Q: What chemical problem does this site on a bacterial CheW-like domain-containing protein pose for a 69-residue minibinder?

The target sequence is MTTPARAQIVTFRLGDDLFAADIYSVERVLRYSAPTPLPNVPAWIEGVIDYHGRVVPVINLRRRFEMPAAPSRDDARILVFNVAGEWIAATVDGVLDVTGLDDAGLVEPPAFFRGIAGEYLRGLVRRADRLVLVLDAARLLSTADRLVLDQSTAEPAAELLAAREEGAGRV

The starting binder is RRRLWIQLPREDYDSLDDLDGTIPAEVIDARGTVTTTRIPAAEIRRLLEDPEDVPMPYGDKVTIGVDVQ

Computed backbone of the complex, before any changes:
């Protein structure tokens, strides 16, 4: 049986707060592995990862949203987003499921909600007794942020590619 | 390539290597279309040969992301 199309979201958490992103923007849910640190970037950039031969920046969403550091990384995941053909990633405390979203239940966020600027949110939706903050992945990096990241990733990318090539040559 | 999300009963996912028949599944595509169907266990095992995606257990279901041609 095929149900008519409706908006679907990937739900995840930062601490006790529930977040989501539209399913069409989620490229991959990865195991957490510490990103390679970058010099001279904002503190909310955790670093970069090698994803399918591409260097992808990883946002620390807790830092982006000025939340305290997580007490544990046991359930941490890296979400890779596809934003207009570019990959960006974010570290989250855990990923829960994929579920339907009723657009009629999505409300405009205030300018700030739970310390998070509304500019990052597509909206809020209530699921059972909890609010879910629906992110707009396209709003996580500005054009200026992307320029800084392009300059700051050149050397680490070369190092990642060199390490991969050296490992292959040892067989 | 196309991205799908497959939701399975948790107990069937946990026993996947031992199952020979079909498994009840909900398949969600990138447009948000949900298809309720049954998928051969062998086909699910083949789709999971890429170890990159982390299964998402939640309640009595497991959601897995897969890429198809």
């Amino acid at each position: 049986m095929t149900t008519p199309a409706r908006a679907q979201i990937v739900t995840f958490r930062l601490g006790d707060d529930l977040f989501a992103a539209d399913i069409y923007s989620v490229e991959r849910v990865l195991r957490y592995s510490a990103p390679t640190p970058l010099p001279n970037v904002p503190a909310w950039i955790e670093g970069v990862i090698d994803y399918h031969g591409r260097v992808v920046p990883v946002i620390n969403l807790r830092r982006r949203f000025e939340m305290p550091a997580a007490p544990s990384r046991d359930d941490a995941r890296i979400l890779v987003f596809n934003v207009a053909g570019e990959w960006i990633a974010a570290t989250v405390d855990g990923v829960l499921d994929v579920t339907g979203l009723d657009d009629a239940g999505l409300v405009e966020p205030p300018a700030f909600f739970r310390g998070i600027a509304g500019e990052y949110l597509r909206g809020l939706v209530r699921r059972a007794d909890r609010l879910v903050l629906v992110l707009d992945a396209a709003r996580l990096l500005s054009t200026a942020d992307r320029l800084v990241l392009d300059q700051s990733t050149a050397e680490p990318a070369a190092e990642l590619l060199a390490a991969r090539e050296e490992g292959a040559g040892r067989v | 390539r196309r991205r799908l999300w497959i939701q399975l009963p948790r107990e069937d996912y946990d026993s996947l290597d031992d199952l020979d028949g079909t498994i009840p599944a909900e398949v969600i595509d990138a447009r948000g279309t949900v298809t309720t169907t049954r998928i051969p266990a062998a086909e699910i095992r083949r789709l999971l040969e890429d170890p990159e995606d982390v299964p998402m257990p939640y309640g009595d279901k497991v959601t897995i992301g897969v890429d198809v041609q």

A: The site is mostly strands, mixing hydrophobic side chains with charged ones, so a binder must cover greasy surface while satisfying nearby polar groups. All structures and binding effects here are predictions, not measurements. Residues belong to the binder unless marked as the target's.

Q: Is the W5F+P57F+Y58K variant predicted to be a stronger or weaker binder than the start?

A: Neither, about on par, so the start stays. Phe5 keeps target Ile23 and Val98 but loses tryptophan's reach to target Val26 and Val29. Lys58 trades packing against target Leu96 for a salt bridge to target Asp97. Gains and losses may cancel.

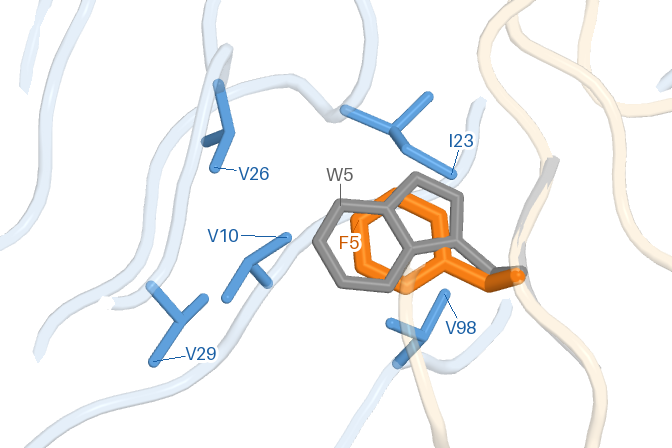
W5F beside target Val10, Ile23, Val26, Val29 and Val98, with the old side chain gray, the new orange and the target blue. These views use one predicted model apiece and draw its polar contacts as dashes; the text counts only contacts that most of the models share.

Q: Would R3Y+G32E+M56V strengthen the binder's grip?

A: No, the predicted grip is far weaker. Originally, Met56 rests against target Val95 and Gly32 skims target Arg6 and Gln8. Shortening one or enlarging the other could spoil the fit, but no reliable complex emerges to show it.

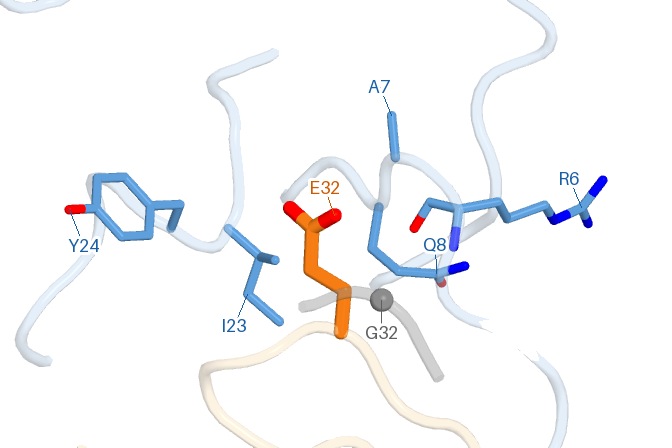
G32E near target Arg6, Gln8, Ile23 and Tyr24.

Q: Is the Y58D variant going to bind worse?

A: Yes, it is predicted to, and its placement is uncertain. Tyr58 lies against target Leu96 and Asp97, so aspartate probably sacrifices packing while bringing two negative charges together.

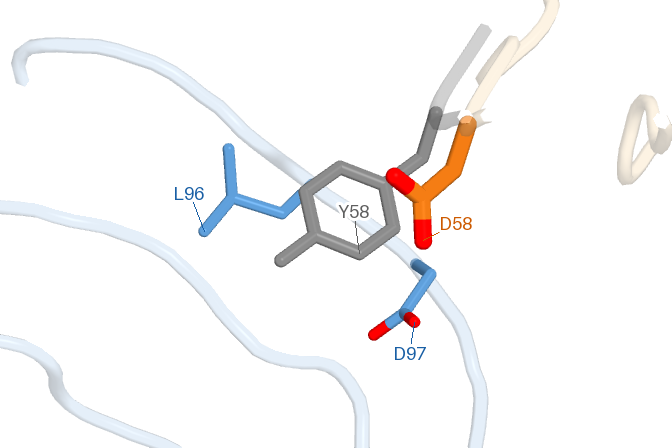
Y58D beside target Leu96 and Asp97.

Q: What is the expected affinity change for T36Y+M56L+T63V?

A: A large decrease. In the start, Thr36 pairs backbones with target Met1, Met56 contacts target Val95, and Thr63 contacts target Val98. Without a dependable structure for the variant, the cause stays unclear.

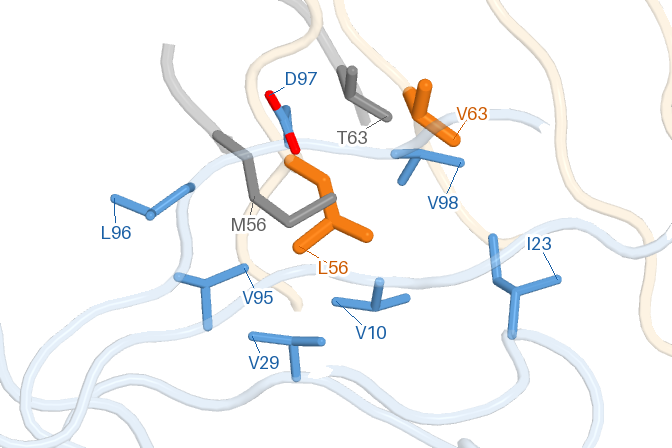
M56L and T63V near target Val95, Leu96, Asp97 and Val98.

Q: Is L8I+Y58N+G65N modelled as a stronger or weaker binder than the start?

A: Stronger, and it becomes the best design so far. Where glycine has no lasting contact, Asn65 hydrogen-bonds to target Arg28 and the backbone of target Val29. Asn58 still touches target Leu96 and adds a hydrogen bond to target Asp97, while Ile8 stays off the interface. Amides both donate and accept hydrogen bonds, which plausibly suits these strands, though no mutation is isolated.

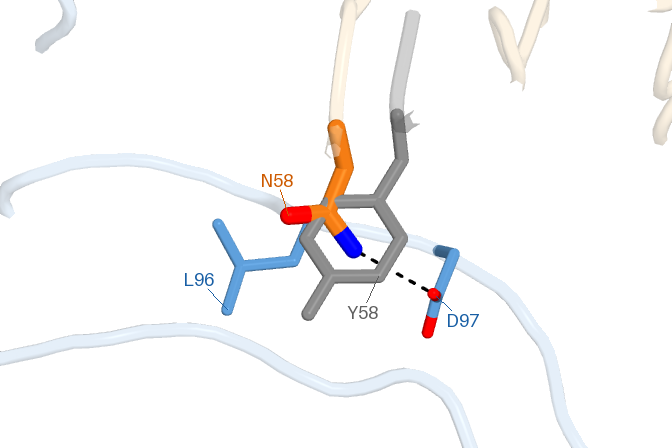
Y58N beside target Leu96 and Asp97.

Q: Would adding D17L+P57F+D67E tighten the grip?

A: Yes, predicted binding strengthens, and all three carry forward. Phe57 grazes target Val95 and Leu96, and Asn58 now nestles against target Asp97. But helical Leu17 has no steady contact, and Glu67 loses aspartate's salt bridge to target Arg28, so the contacts explain little.

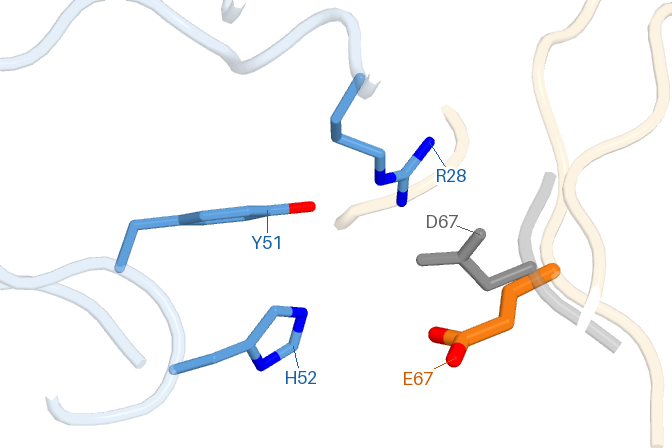
D67E near target Arg28, Tyr51 and His52.

Q: Is Q7L+R31G+V66I going to bind worse than that design?

A: Yes, worse in the prediction. Leucine cannot reproduce Gln7's side-chain hydrogen bond to the backbone of target Val98, and Gly31 loses a loop backbone bond to target Tyr24. Either loss could matter. Position 66 only brushes target Arg28, before and after.

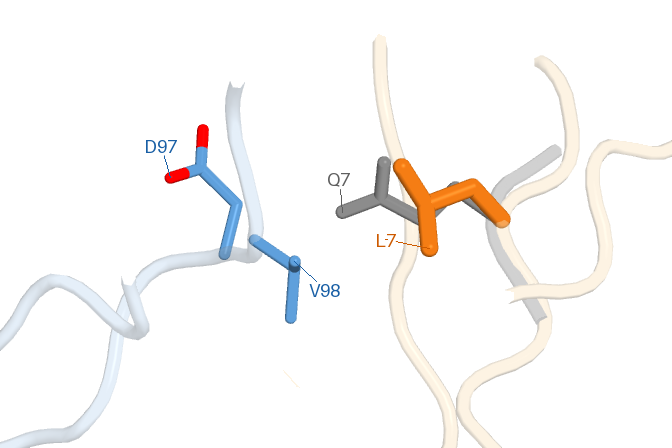
Q7L beside target Asp97 and Val98.

Q: What affinity change is expected for Q7E+F57P+N65G?

A: A large decrease. Gly65 gives up the bonds to target Arg28 and Val29, Glu7 loses the bond to target Val98, and Trp5 sheds much of its packing. These losses seem likelier causes than position 57, whose contact remains light.

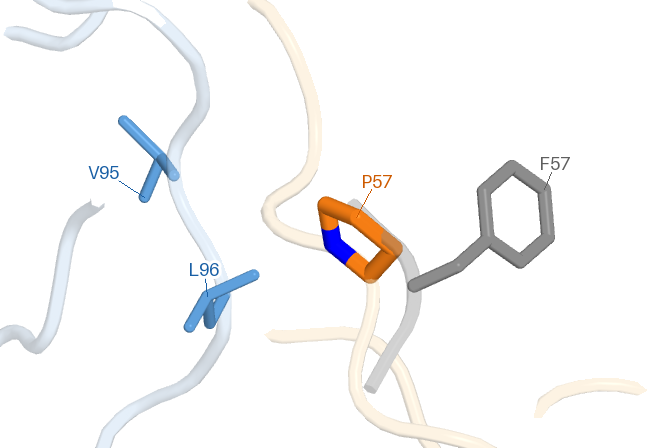
F57P beside target Val95 and Leu96.

Q: Is S15A+D53N a stronger or weaker binder than the best design so far?

A: Stronger by prediction, so both mutations are kept. In a loop, Asn53 replaces a salt bridge to target Arg28 with a hydrogen bond, suggesting that a neutral partner suffices. Ala15 has no steady target contact but might stabilize its helix; the two effects cannot be separated.

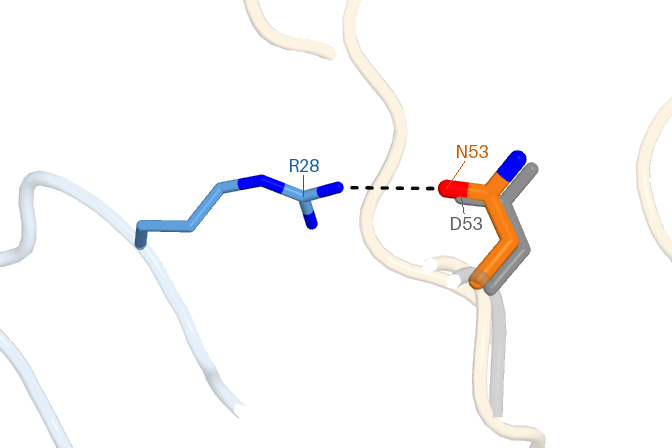
D53N beside target Arg28.

Q: Would D29Q+F57M strengthen the hold on the target?

A: No, the computed hold is much weaker. Both positions make only glancing contact, before and after. The damage may be indirect, as packing disappears between Gln7 and target Val98, Ile28 and target Ile23, and Val34 and target Gln8.

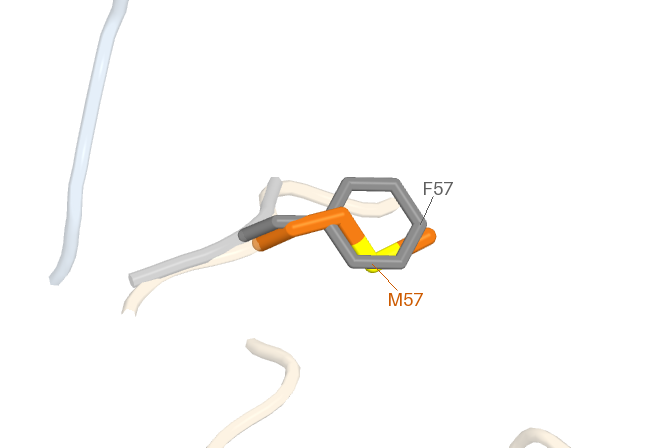
F57M, with no target residue close enough to be drawn.

Q: Is the D29A+A30V variant going to bind worse?

A: Yes, far worse as modelled. Val30 leans on target Tyr24, which alanine only skims, but Gln7, Ile28 and Val34 lose the same packing as in the previous variant. Both variants replace Asp29, so it may help shape this region.

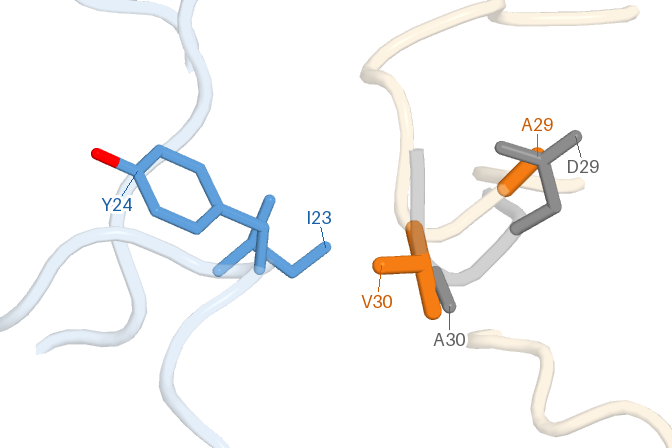
A30V and D29A beside target Ile23 and Tyr24.

Q: How is affinity expected to change with Q7K+G32D+N65D?

A: It drops sharply. Lys7 and Asp65 keep their bonds to the target backbone and add salt bridges to target Asp97 and Arg28, respectively. However, Lys61 loses its own bridge to target Asp97, and Asp32 loses glycine's light contacts. The lysines may compete, and stripping water from the new charges may be costly.

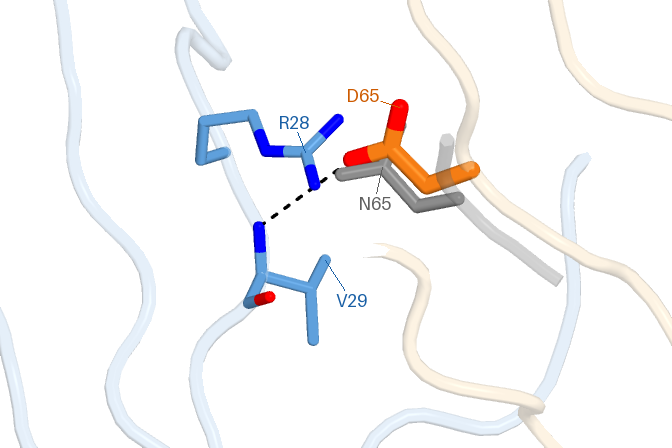
N65D beside target Arg28 and Val29.

Q: Does T36S make a stronger or weaker predicted binder?

A: Weaker. Serine loses Thr36's backbone pairing with target Met1, while Gln7 and Thr63 lose packing elsewhere. Threonine's branched side chain favors strands and may hold this one in place.

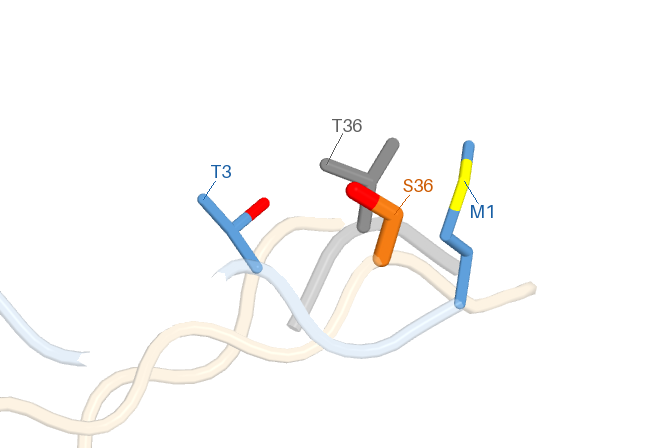
T36S near target Met1 and Thr3.

Q: Would E11D+K61D+N65V strengthen binding?

A: No, modelled binding weakens greatly. Asp61 forfeits lysine's salt bridge to target Asp97 and may repel it. Val65 still touches target Val29 and keeps a backbone bond to target Arg28, but lacks the amide's hydrogen bonds. Position 11 stays off the interface.

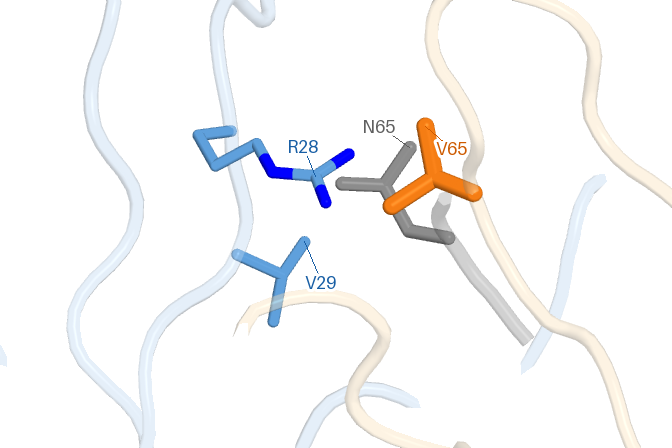
N65V beside target Arg28 and Val29.

Q: Is V54Q going to bind the target worse?

A: No, it is predicted to bind better and becomes the best design so far. Val54 lies against target Arg31 and Arg77; glutamine keeps the latter contact and adds a hydrogen bond to it. Nearby, Glu52 replaces Pro51 in bonding to target Arg31. A polar loop residue probably suits these arginines better.

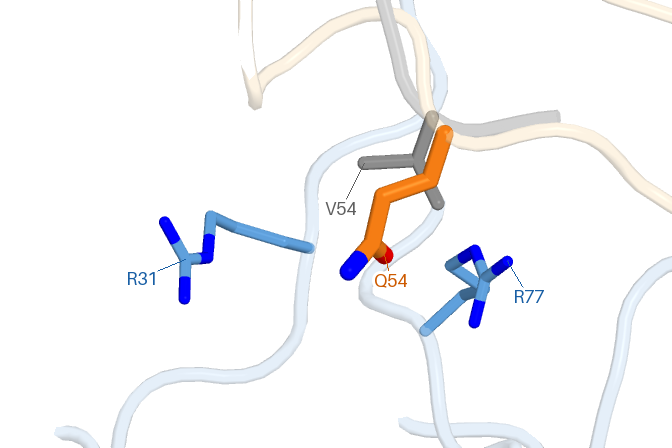
V54Q beside target Arg31 and Arg77.

Q: What is the expected affinity change for Q7R+N53D+N65L?

A: A large decrease, although Arg7 gains a salt bridge to target Asp97 and Asp53 one to target Arg28. Leu65 merely rests against that arginine, losing the hydrogen bonds to it and to target Val29. That loss plausibly outweighs the charge pairs, though any of the mutations could contribute.

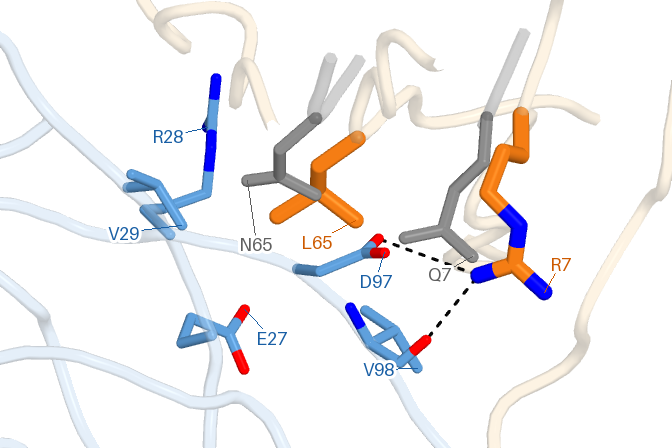
N65L and Q7R near target Arg28, Val29, Asp97 and Val98.

Q: Is Q7R+K61F+N65A stronger or weaker than the best design so far?

A: Far weaker by prediction, with no trustworthy bound arrangement. Phenylalanine cannot supply Lys61's salt bridge, nor alanine Asn65's side-chain hydrogen bonds, so both attachments presumably suffer.

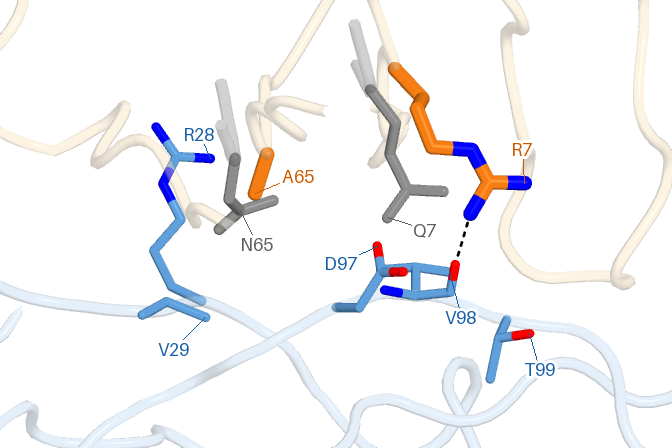
Q7R and N65A near target Arg28, Val29, Asp97 and Val98.

Q: Which design is best overall?

A: The one carrying L8I+S15A+D17L+D53N+V54Q+P57F+Y58N+G65N+D67E. It is predicted to bind far better than the start, with a confidently modelled interface.

Its sequence is RRRLWIQIPREDYDALLDLDGTIPAEVIDARGTVTTTRIPAAEIRRLLEDPENQPMFNGDKVTINVEVQ

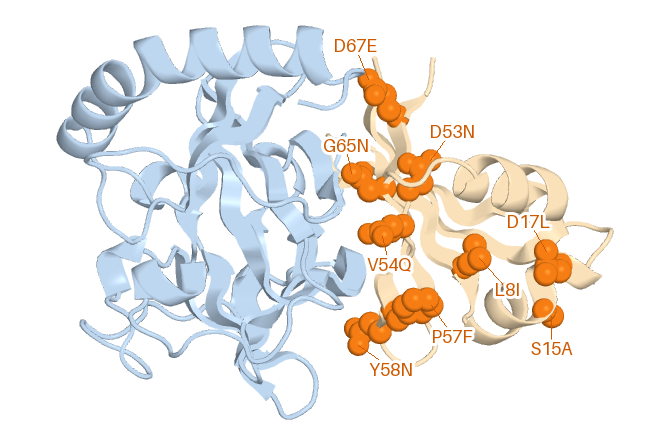
The final complex, with the target pale blue, the binder pale orange and side chains that differ from the start as orange spheres.

Q: What does this target want from a binder?

A: The predictions favor a hydrophobic center: bulky Trp5 against target Val10, Ile23, Val26, Val29 and Val98, with Ile28 alongside. Around it they favor neutral amides: Gln7 for the backbone of target Val98, Asn53 for target Arg28, Gln54 for target Arg77, Asn58 for target Asp97, and Asn65 for target Arg28 and Val29. Of these, only Gln54 shows its benefit in isolation. Arg3 and Lys61 supply positive partners for target Glu27 and Asp97.

They argue against acidic residues facing target Asp97, serine in place of Thr36 and, from combined mutations only, replacing Gln7, Asp29, Met56 or Asn65. An extra salt bridge is no assurance of better predicted binding at this site.